Target, a bacterial PIG-L family deacetylase: MKLLAIGAHYDDCVFGIPGTLLRAANQGHHVTILSVIGNYRNWAPVGEDRQDALIEGTTTLCRERGVEARFLNYQSMGVEVNESSKRAVAEVVAEEKPDVGFLLWPWDSHPDHEVVSQLSKAAFNWSGAILGEDRGIRPPRRLYYYDNGPRHTTGFEPDTFMDVEDVSSDALDWLSSLMGLALGPDIGRTAAPIEAKRVLAAYRGQSCGVRFAEAFKSFQNYPTDVLSF

Starting minibinder: SRRRRRRRVREVIALLKAYRAELKRLAENGDKEEFERIKDSPEYLEALFFLLAHADGDEEDFIDDFFADLRILRRFLAAFN

In silico complex, binder last:
């Protein structure tokens, strides 16, 4: 199967659903992450000097794990829902033709997360109409919201869970490596999001009787289990 | 209410301070099994999840310090191998 996960920032999908993505890649599925924001020149830890290294480092770390990374060129805090951005995200979805899609939960305190959630929903469900082309484009068979943790999220009540215990250590290592690209050797700042992710995964695991889980809200398009890999 | 929520945040911080002291004691004694059991326990996880969802200002700094301390303790505990 082909999986497409859409995030705003380079690390959003790897914070939210790294275990799910690793399990899919390990099973031989084609897994792609799209980060809508690919221009970090206005972000102090990266700036002009480290922009190319961030993108290349992210791509390499993902490829080492069997995951393809793609970027659009929007700037942090500058991305808007408009005709141009809807077409840009829709083009990626039309090109990838995913069987399973993942997008950010829309009630999120970060403005980039809210905007990218709307763009993702439009692209997954309506890319043919947005592009005005019949390229055999159809919505994914499965579509899921994921969240980016309790600091950002409001009203996320998941109905679907992925057991990620077998990949939990690898998922946290992936996140740590990505965070290190921007934050460098500042272990204190890198450590907090890693432990926050561990706590979140363990907390979600309690909801479904496993040690570590990642949680989703389905679009209710299917009456049965839709995250079988 | 906001006032009740702020009281609950303070109670959770006090609970987490007690957990940090116990985790430190366990790490210093090399008790890896009990250290990991606490980190997987419902009360501990619920406390951290609640604080992540409701902390602001200095309380966010407390969480970051708490997680940094845990990383140090885990490294210390791993050296008992």
């Amino acid at each position: 199967m082909k999986l497409l996960a859409i995030g705003a920032h380079y690390d959003d999908c790897v914070f939210g659903i790294p275990g799910t993505l690793l399990r899919a890649a390990n099973q031989g599925h084609h897994v792609t992450i799209l980060s809508v924001i690919g221009n970090y020149r206005n972000w102090a830890p990266v700036g002009e000097d480290r922009q190319d290294a961030l993108i290349e480092g992210t791509t390499t770390l993902c490829r080492e794990r069997g995951v393809e990374a793609r970027f659009l060129n929007y700037q942090s805090m500058g991305v808007e829902v408009n005709e141009s951005s809807k077409r840009a995200v829709a083009e990626v979805v039309a090109e990838e033709k995913p069987d399973v899609g993942f997008l950010l939960w829309p009630w999120d305190s970060h403005p980039d997360h809210e905007v990218v959630s709307q763009l993702s929903k439009a692209a997954f469900n309506w890319s043919g109409a947005i592009l005005g082309e019949d390229r055999g484009i159809r919505p994914p068979r499965r579509l899921y919201y994921y969240d980016n943790g309790p600091r950002h999220t409001t009203g996320f009540e998941p109905d679907t869970f992925m057991d990620v215990e077998d990949v939990s250590s690898d998922a946290l290592d992936w996140l740590s490596s990505l965070m290190g690209l921007a934050l460098g050797p500042d272990i204190g700042r890198t450590a907090a999001p890693i432990e926050a992710k561990r706590v979140l995964a363990a907390y979600r695991g309690q909801s479904c009787g496993v040690r570590f889980a990642e949680a989703f809200k389905s679009f209710q398009n299917y009456p049965t289990d839709v995250l079988s890999f | 209410s906001r006032r009740r929520r702020r009281r609950r945040v303070r109670e959770v911080i006090a609970l987490l301070k007690a957990y940090r002291a116990e985790l430190k004691r366990l790490a210093e004694n090399g008790d890896k099994e009990e250290f990991e059991r606490i980190k997987d326990s419902p009360e501990y996880l619920e406390a951290l999840f609640f604080l992540l969802a409701h902390a602001d200002g200095d309380e966010e700094d407390f969480i970051d310090d708490f997680f940094a301390d845990l990383r140090i303790l885990r490294r210390f505990l791993a050296a008992f191998n």

The site was a helical stretch of the target from about Ala191 to Gln206, flanked by loops carrying Pro150, Arg151 and Arg211. The binder laid Leu45, Leu48 and Phe49 from helix 3 and Phe67 from helix 4 against it, with charged residues around the edges. Residue numbers above 81 belong to the target, and lower ones to the binder unless I say otherwise. All the structures and binding effects here were computed, not measured.

The Phe67Tyr plus Arg71Met variant's predicted affinity fell sharply from that of the starting design. In helix 4, Tyr67 kept the phenylalanine's contacts with Ala192, Glu195 and Ala196 but lost Val199, while position 71 moved from Ala191 to Thr190 and Glu195. A hydroxyl may have been awkward on that alanine-rich surface, though the two replacements could not be separated.

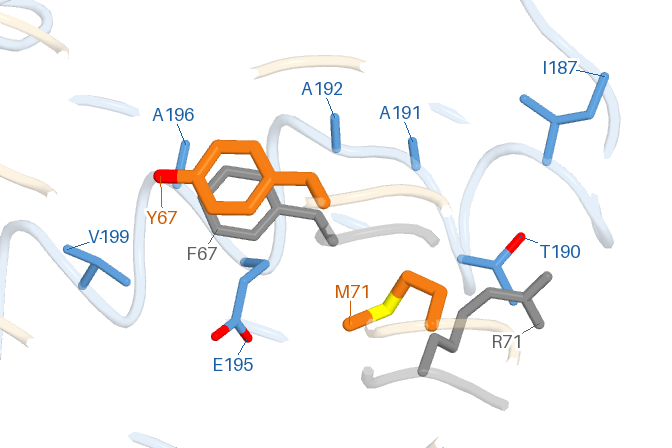
Phe67Tyr and Arg71Met near target Ala191, Ala192 and Glu195, with old side chains gray, new ones orange and target residues blue. In every panel, a dashed line is a polar contact in that particular model; a bond that most other predictions lack is treated as absent in the text.

Here was the deal with Leu52Met: it was predicted to bind better, and it became the best design so far. This helix 3 position lay against Pro150 and Arg151 both before and after. Nearby, Glu60 gained a salt bridge and a backbone hydrogen bond to Arg151, and Ile63 also met that arginine, although Phe67 lost Val199. The flexible methionine perhaps let its neighbors settle around the target loop.

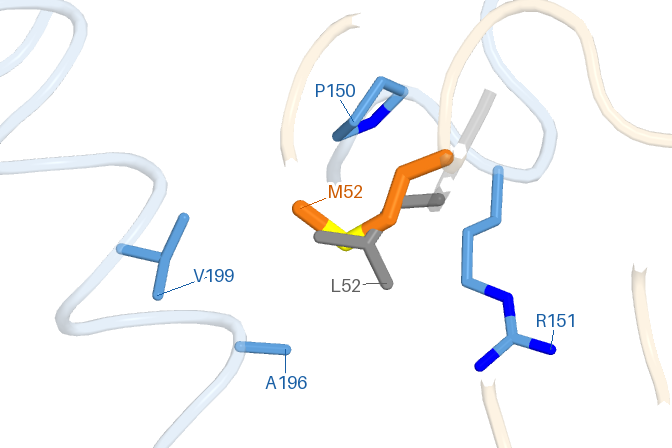
Leu52Met beside target Pro150 and Arg151.

Modelled binding after Phe67Ala with Arg71Lys was greatly reduced. Alanine reached Ala191 but no longer Ala196. In the best design so far, Arg71 had hydrogen bonds to Thr190 and the Asp186 backbone, plus a salt bridge with Asp186, whereas lysine merely rested against Ile187 and Ala191. Removing the large ring plausibly left the interface underfilled, and the lost polar bonds may have added to the cost.

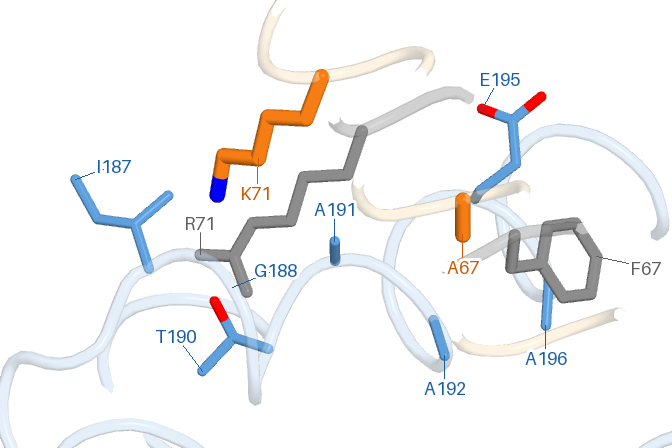
Phe67Ala and Arg71Lys near target Ile187, Ala191, Ala192 and Glu195.

After Phe49Met and Phe67Leu, the expected affinity was about the same, so neither was kept. Met49 still covered Pro150, Leu200 and Tyr203, losing only Arg204, and Leu67 touched the same residues as the ring had. Both positions apparently could manage with a sizeable nonaromatic hydrophobe.

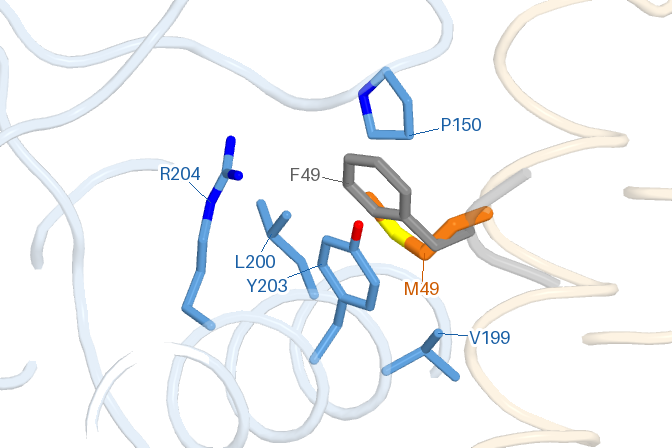
Phe49Met among target Pro150, Leu200, Tyr203 and Arg204.

Phe49Tyr and Arg71Glu in the binder came out roughly on par with the best design so far in the prediction, and were left behind. Tyrosine preserved the phenylalanine's contacts. Glu71 had no stable contact with the target, and Arg74 lost its salt bridge to Glu195. That suggested Arg71's polar network was dispensable, pointing to position 67 as the likelier cause of the earlier losses.

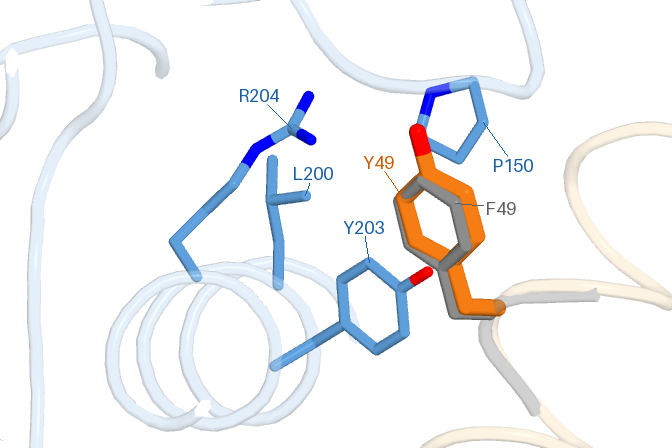
Phe49Tyr with target Pro150, Leu200, Tyr203 and Arg204.

The next change was Asp40Met with Ala53Gln, and the modelled hold on the target was tighter, making this the best design so far. Asp40 in helix 2 had formed salt bridges with Arg198 and Arg211. Methionine instead nestled against Ala202, Arg211 and Phe212, with a backbone hydrogen bond to Gln206. In helix 3, Gln53 lay against Pro150, which alanine had only grazed. Covering nonpolar surface may have been worth more than exposed salt bridges, but the credit belonged to the pair.

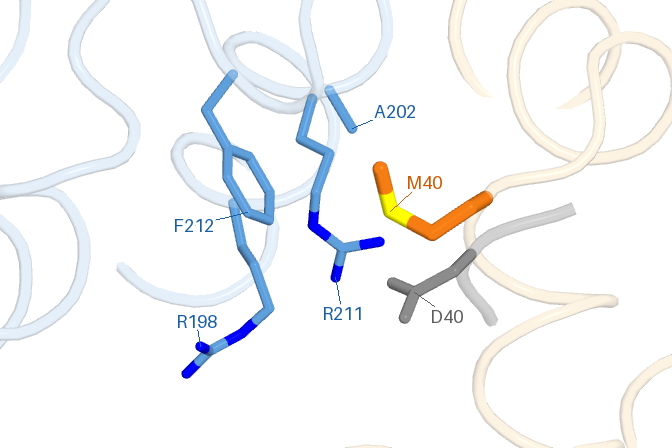
Asp40Met near target Arg198, Ala202, Arg211 and Phe212.

The Met52Tyr variant's computed affinity decreased, so methionine stayed. Tyrosine actually touched more of the target, adding Ala196 and Leu200 to Pro150 and Arg151. However, Glu60 lost its salt bridge to Arg151, and Ile63 lost contact with it too. The rigid ring seemed to disturb the arrangement that had formed with methionine.

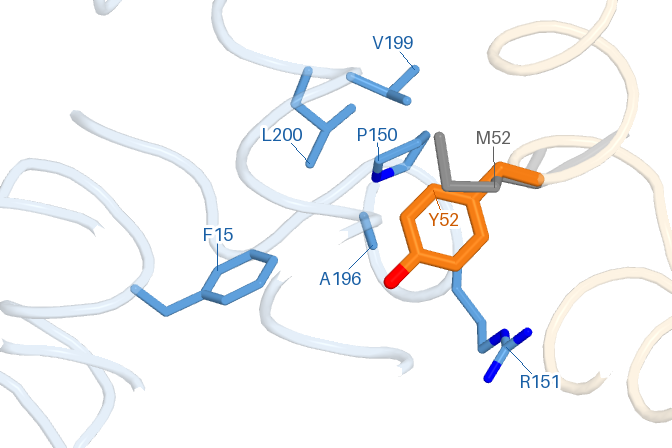
Met52Tyr near target Pro150, Arg151, Ala196 and Leu200.

With Glu46Leu plus Phe67Leu, the story was about equal predicted binding, and the pair was not adopted. Position 46 in helix 3 only brushed Tyr203 with either side chain, so the added hydrophobe had little to cover. Leu67 kept Ala192, Glu195 and Ala196 while giving up Val199, and again looked like an adequate substitute.

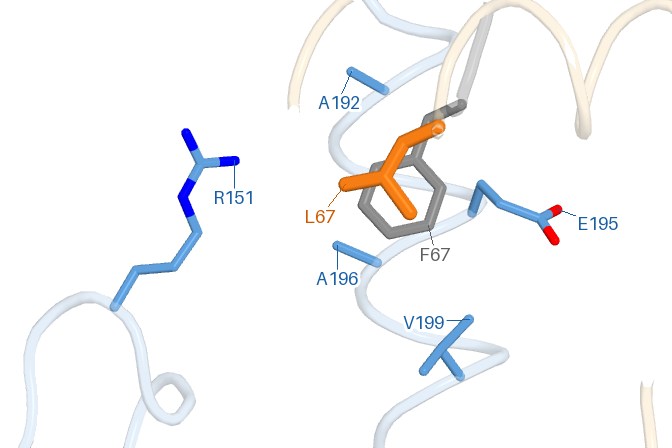
Phe67Leu facing target Ala192, Glu195, Ala196 and Val199.

Predicted binding after Ile63Leu and Leu70Val improved, and both helix 4 replacements were carried forward. Leu63 sat against Arg151 as isoleucine had, while Val70 made firmer contact with Glu195 than the larger leucine. Ala68 gained Ala192 and Lys39 regained Arg198, although Asp61 lost a salt bridge to Arg189. The helix may have seated more snugly, but the contacts did not show which replacement mattered.

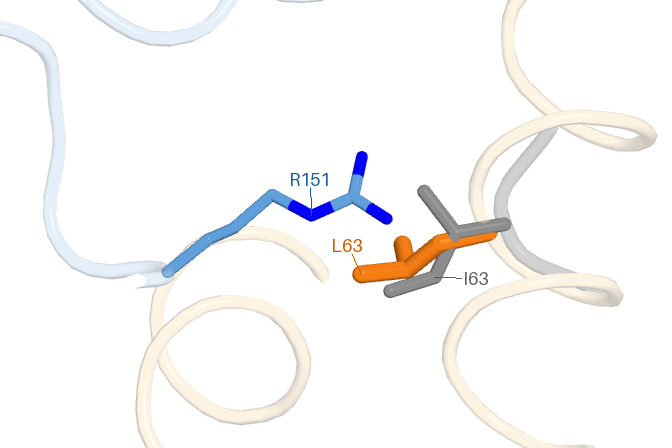
Ile63Leu next to target Arg151.

After Leu45His with Arg75Gln, the computed affinity was far lower. Leu45 had sat among Val199, Ala202, Tyr203 and Gln206, and Arg75 in helix 4 had formed a salt bridge with Asp186. The binder now adopted another pose, with His45 against the target's Glu56, Gly57, Thr60 and Leu61, and Gln75 without a lasting partner. A polar ring probably suited the leucine's hydrophobic seat poorly, though the lost salt bridge could also have mattered.

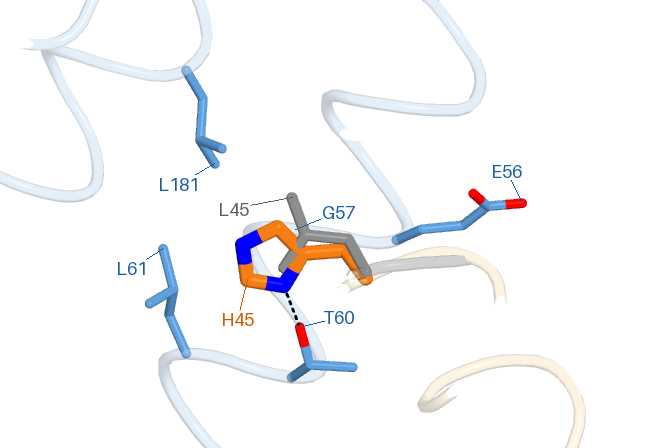
Leu45His in an overlay of the two designs, with target Glu56, Gly57, Thr60 and Leu61.

Phe49Arg and Phe67Tyr together made a much poorer predicted binder than the best design so far. The model could not place it reliably, so there were no new contacts to read. Arginine would have brought a positive charge onto Pro150, Leu200 and Tyr203, right beside Arg204, and Tyr67 had already appeared in a weak variant. Either could have been responsible.

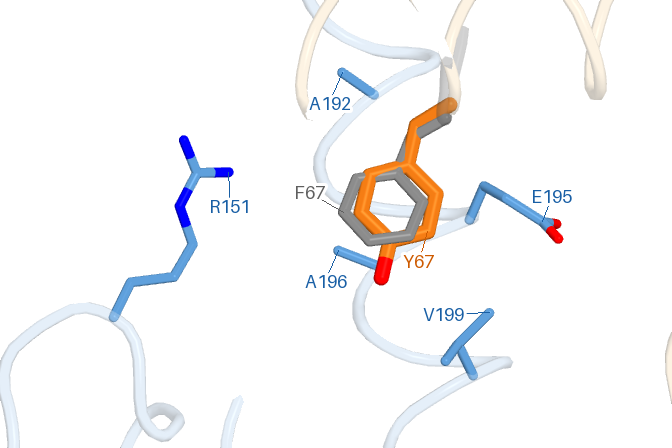
Phe67Tyr in an overlay of the two designs, with target Ala192, Glu195, Ala196 and Val199.

Then came Lys39Leu with Ala55Gly, which left the modelled hold about as tight as before and was not kept. Leu39 in helix 2 still leaned on Arg198, shedding both a like-charge repulsion and a backbone hydrogen bond, effects that may have cancelled. Position 55, in a loop, had no persistent target contact either way.

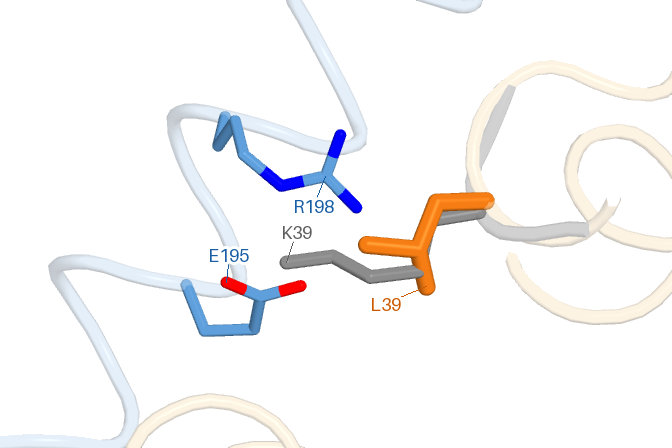
Lys39Leu beside target Glu195 and Arg198.

The Leu45Tyr plus Asp64Asn variant's expected affinity dropped steeply. No trustworthy binding arrangement emerged. Tyrosine may have been too bulky for the seat between Val199 and Tyr203, while asparagine removed the charge behind Asp64's salt bridge from helix 4 to Arg151.

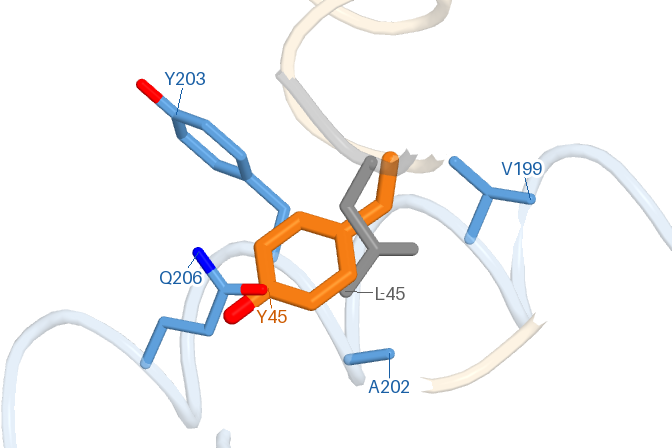
Leu45Tyr in an overlay of the two designs, with target Val199, Ala202, Tyr203 and Gln206.

As for Met40Trp with Phe67Ile, it was predicted to bind far worse. Tryptophan kept the methionine's partners and added Arg198, but Ile67 lost Ala196 and Val199. Leu45, Ala68 and Val70 each lost a contact as well. The big indole may have shifted the binder, or isoleucine, branching close to the backbone, may have lacked leucine's reach.

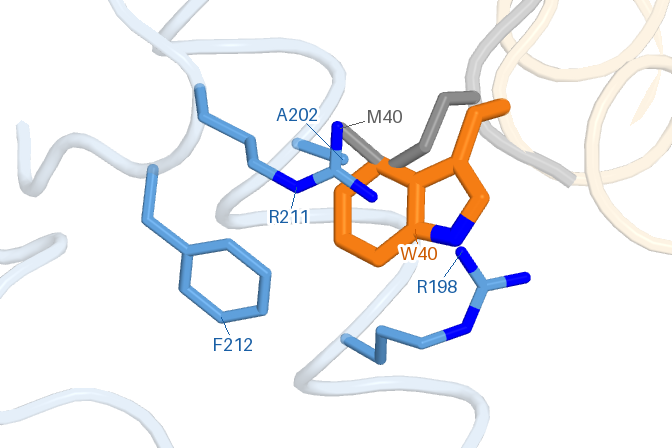
Met40Trp among target Arg198, Ala202, Arg211 and Phe212.

Computed binding after Leu45Phe alone was greatly reduced. The binder changed pose, and Phe45 lay on the target's Glu56, Gly57, Thr60, Leu61 and Leu181 instead of the patch around Val199 and Ala202. This isolated position 45 and suggested that hydrophobicity was not enough there. Size and shape seemed to matter, consistent with the histidine and tyrosine variants.

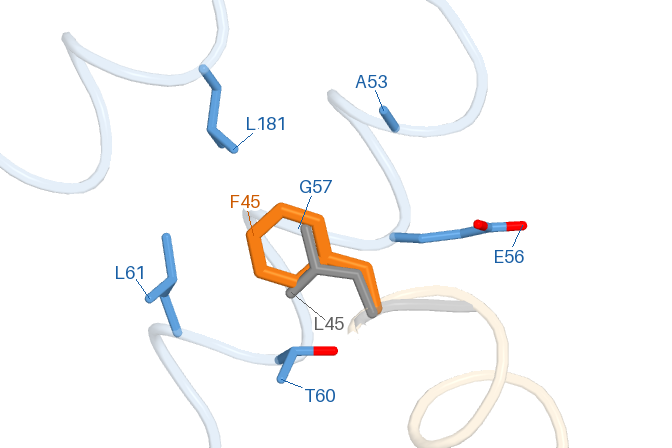
Leu45Phe in an overlay of the two designs, with target Glu56, Gly57, Thr60, Leu61 and Leu181.

After Leu45Ile and Phe49Gln, the predicted affinity was much lower. The binder had no dependable placement on the target. Isoleucine changed the branching at a shape-sensitive position, and glutamine put a polar amide where the ring had covered Pro150, Leu200 and Tyr203, so either or both could have hurt.

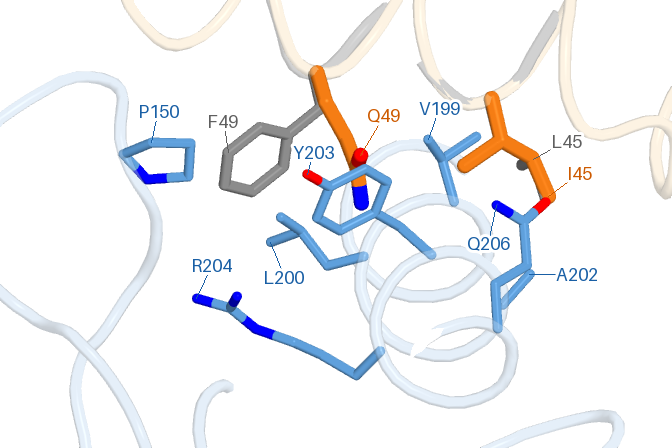
Leu45Ile and Phe49Gln in an overlay of the two designs, with target Pro150, Val199, Leu200, Ala202 and Tyr203.

The best design overall carried Asp40Met, Leu52Met, Ala53Gln, Ile63Leu and Leu70Val. It was predicted to bind far better than the start, with a confidently modelled interface.

Final sequence: SRRRRRRRVREVIALLKAYRAELKRLAENGDKEEFERIKMSPEYLEALFFLMQHADGDEEDFLDDFFADVRILRRFLAAFN

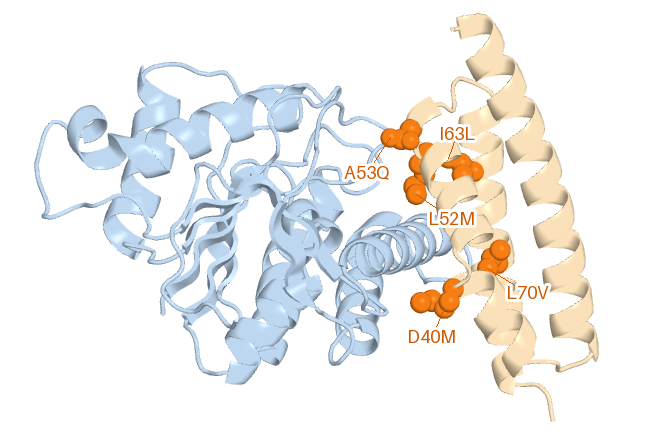
The whole final complex, with the target pale blue, the binder pale orange and side chains that differ from the start as orange spheres.

For this target, the predictions favored a closely fitted hydrophobic center: leucine at binder position 45 against Val199, Ala202 and Tyr203, phenylalanine at 49 over Pro150 and Leu200, and phenylalanine at 67 along Ala192 to Val199. Methionine or tyrosine at 49 and leucine at 67 appeared tolerable. Around that center they favored flexible methionine at 52, with Glu60, Leu63 and Asp64 gathered about Arg151. Met40 against Ala202 and Phe212 helped when paired with Gln53, as did Val70 when paired with Leu63. Positions 39, 46, 55 and 71 looked more forgiving.

The clearest things to avoid, by these predictions, were a ring at 45 and tyrosine at 52. Arginine or glutamine at 49, tyrosine, alanine or isoleucine at 67, tryptophan at 40, isoleucine at 45 and removing the charge at 64 or 75 were also suspect, though each was seen only alongside another replacement.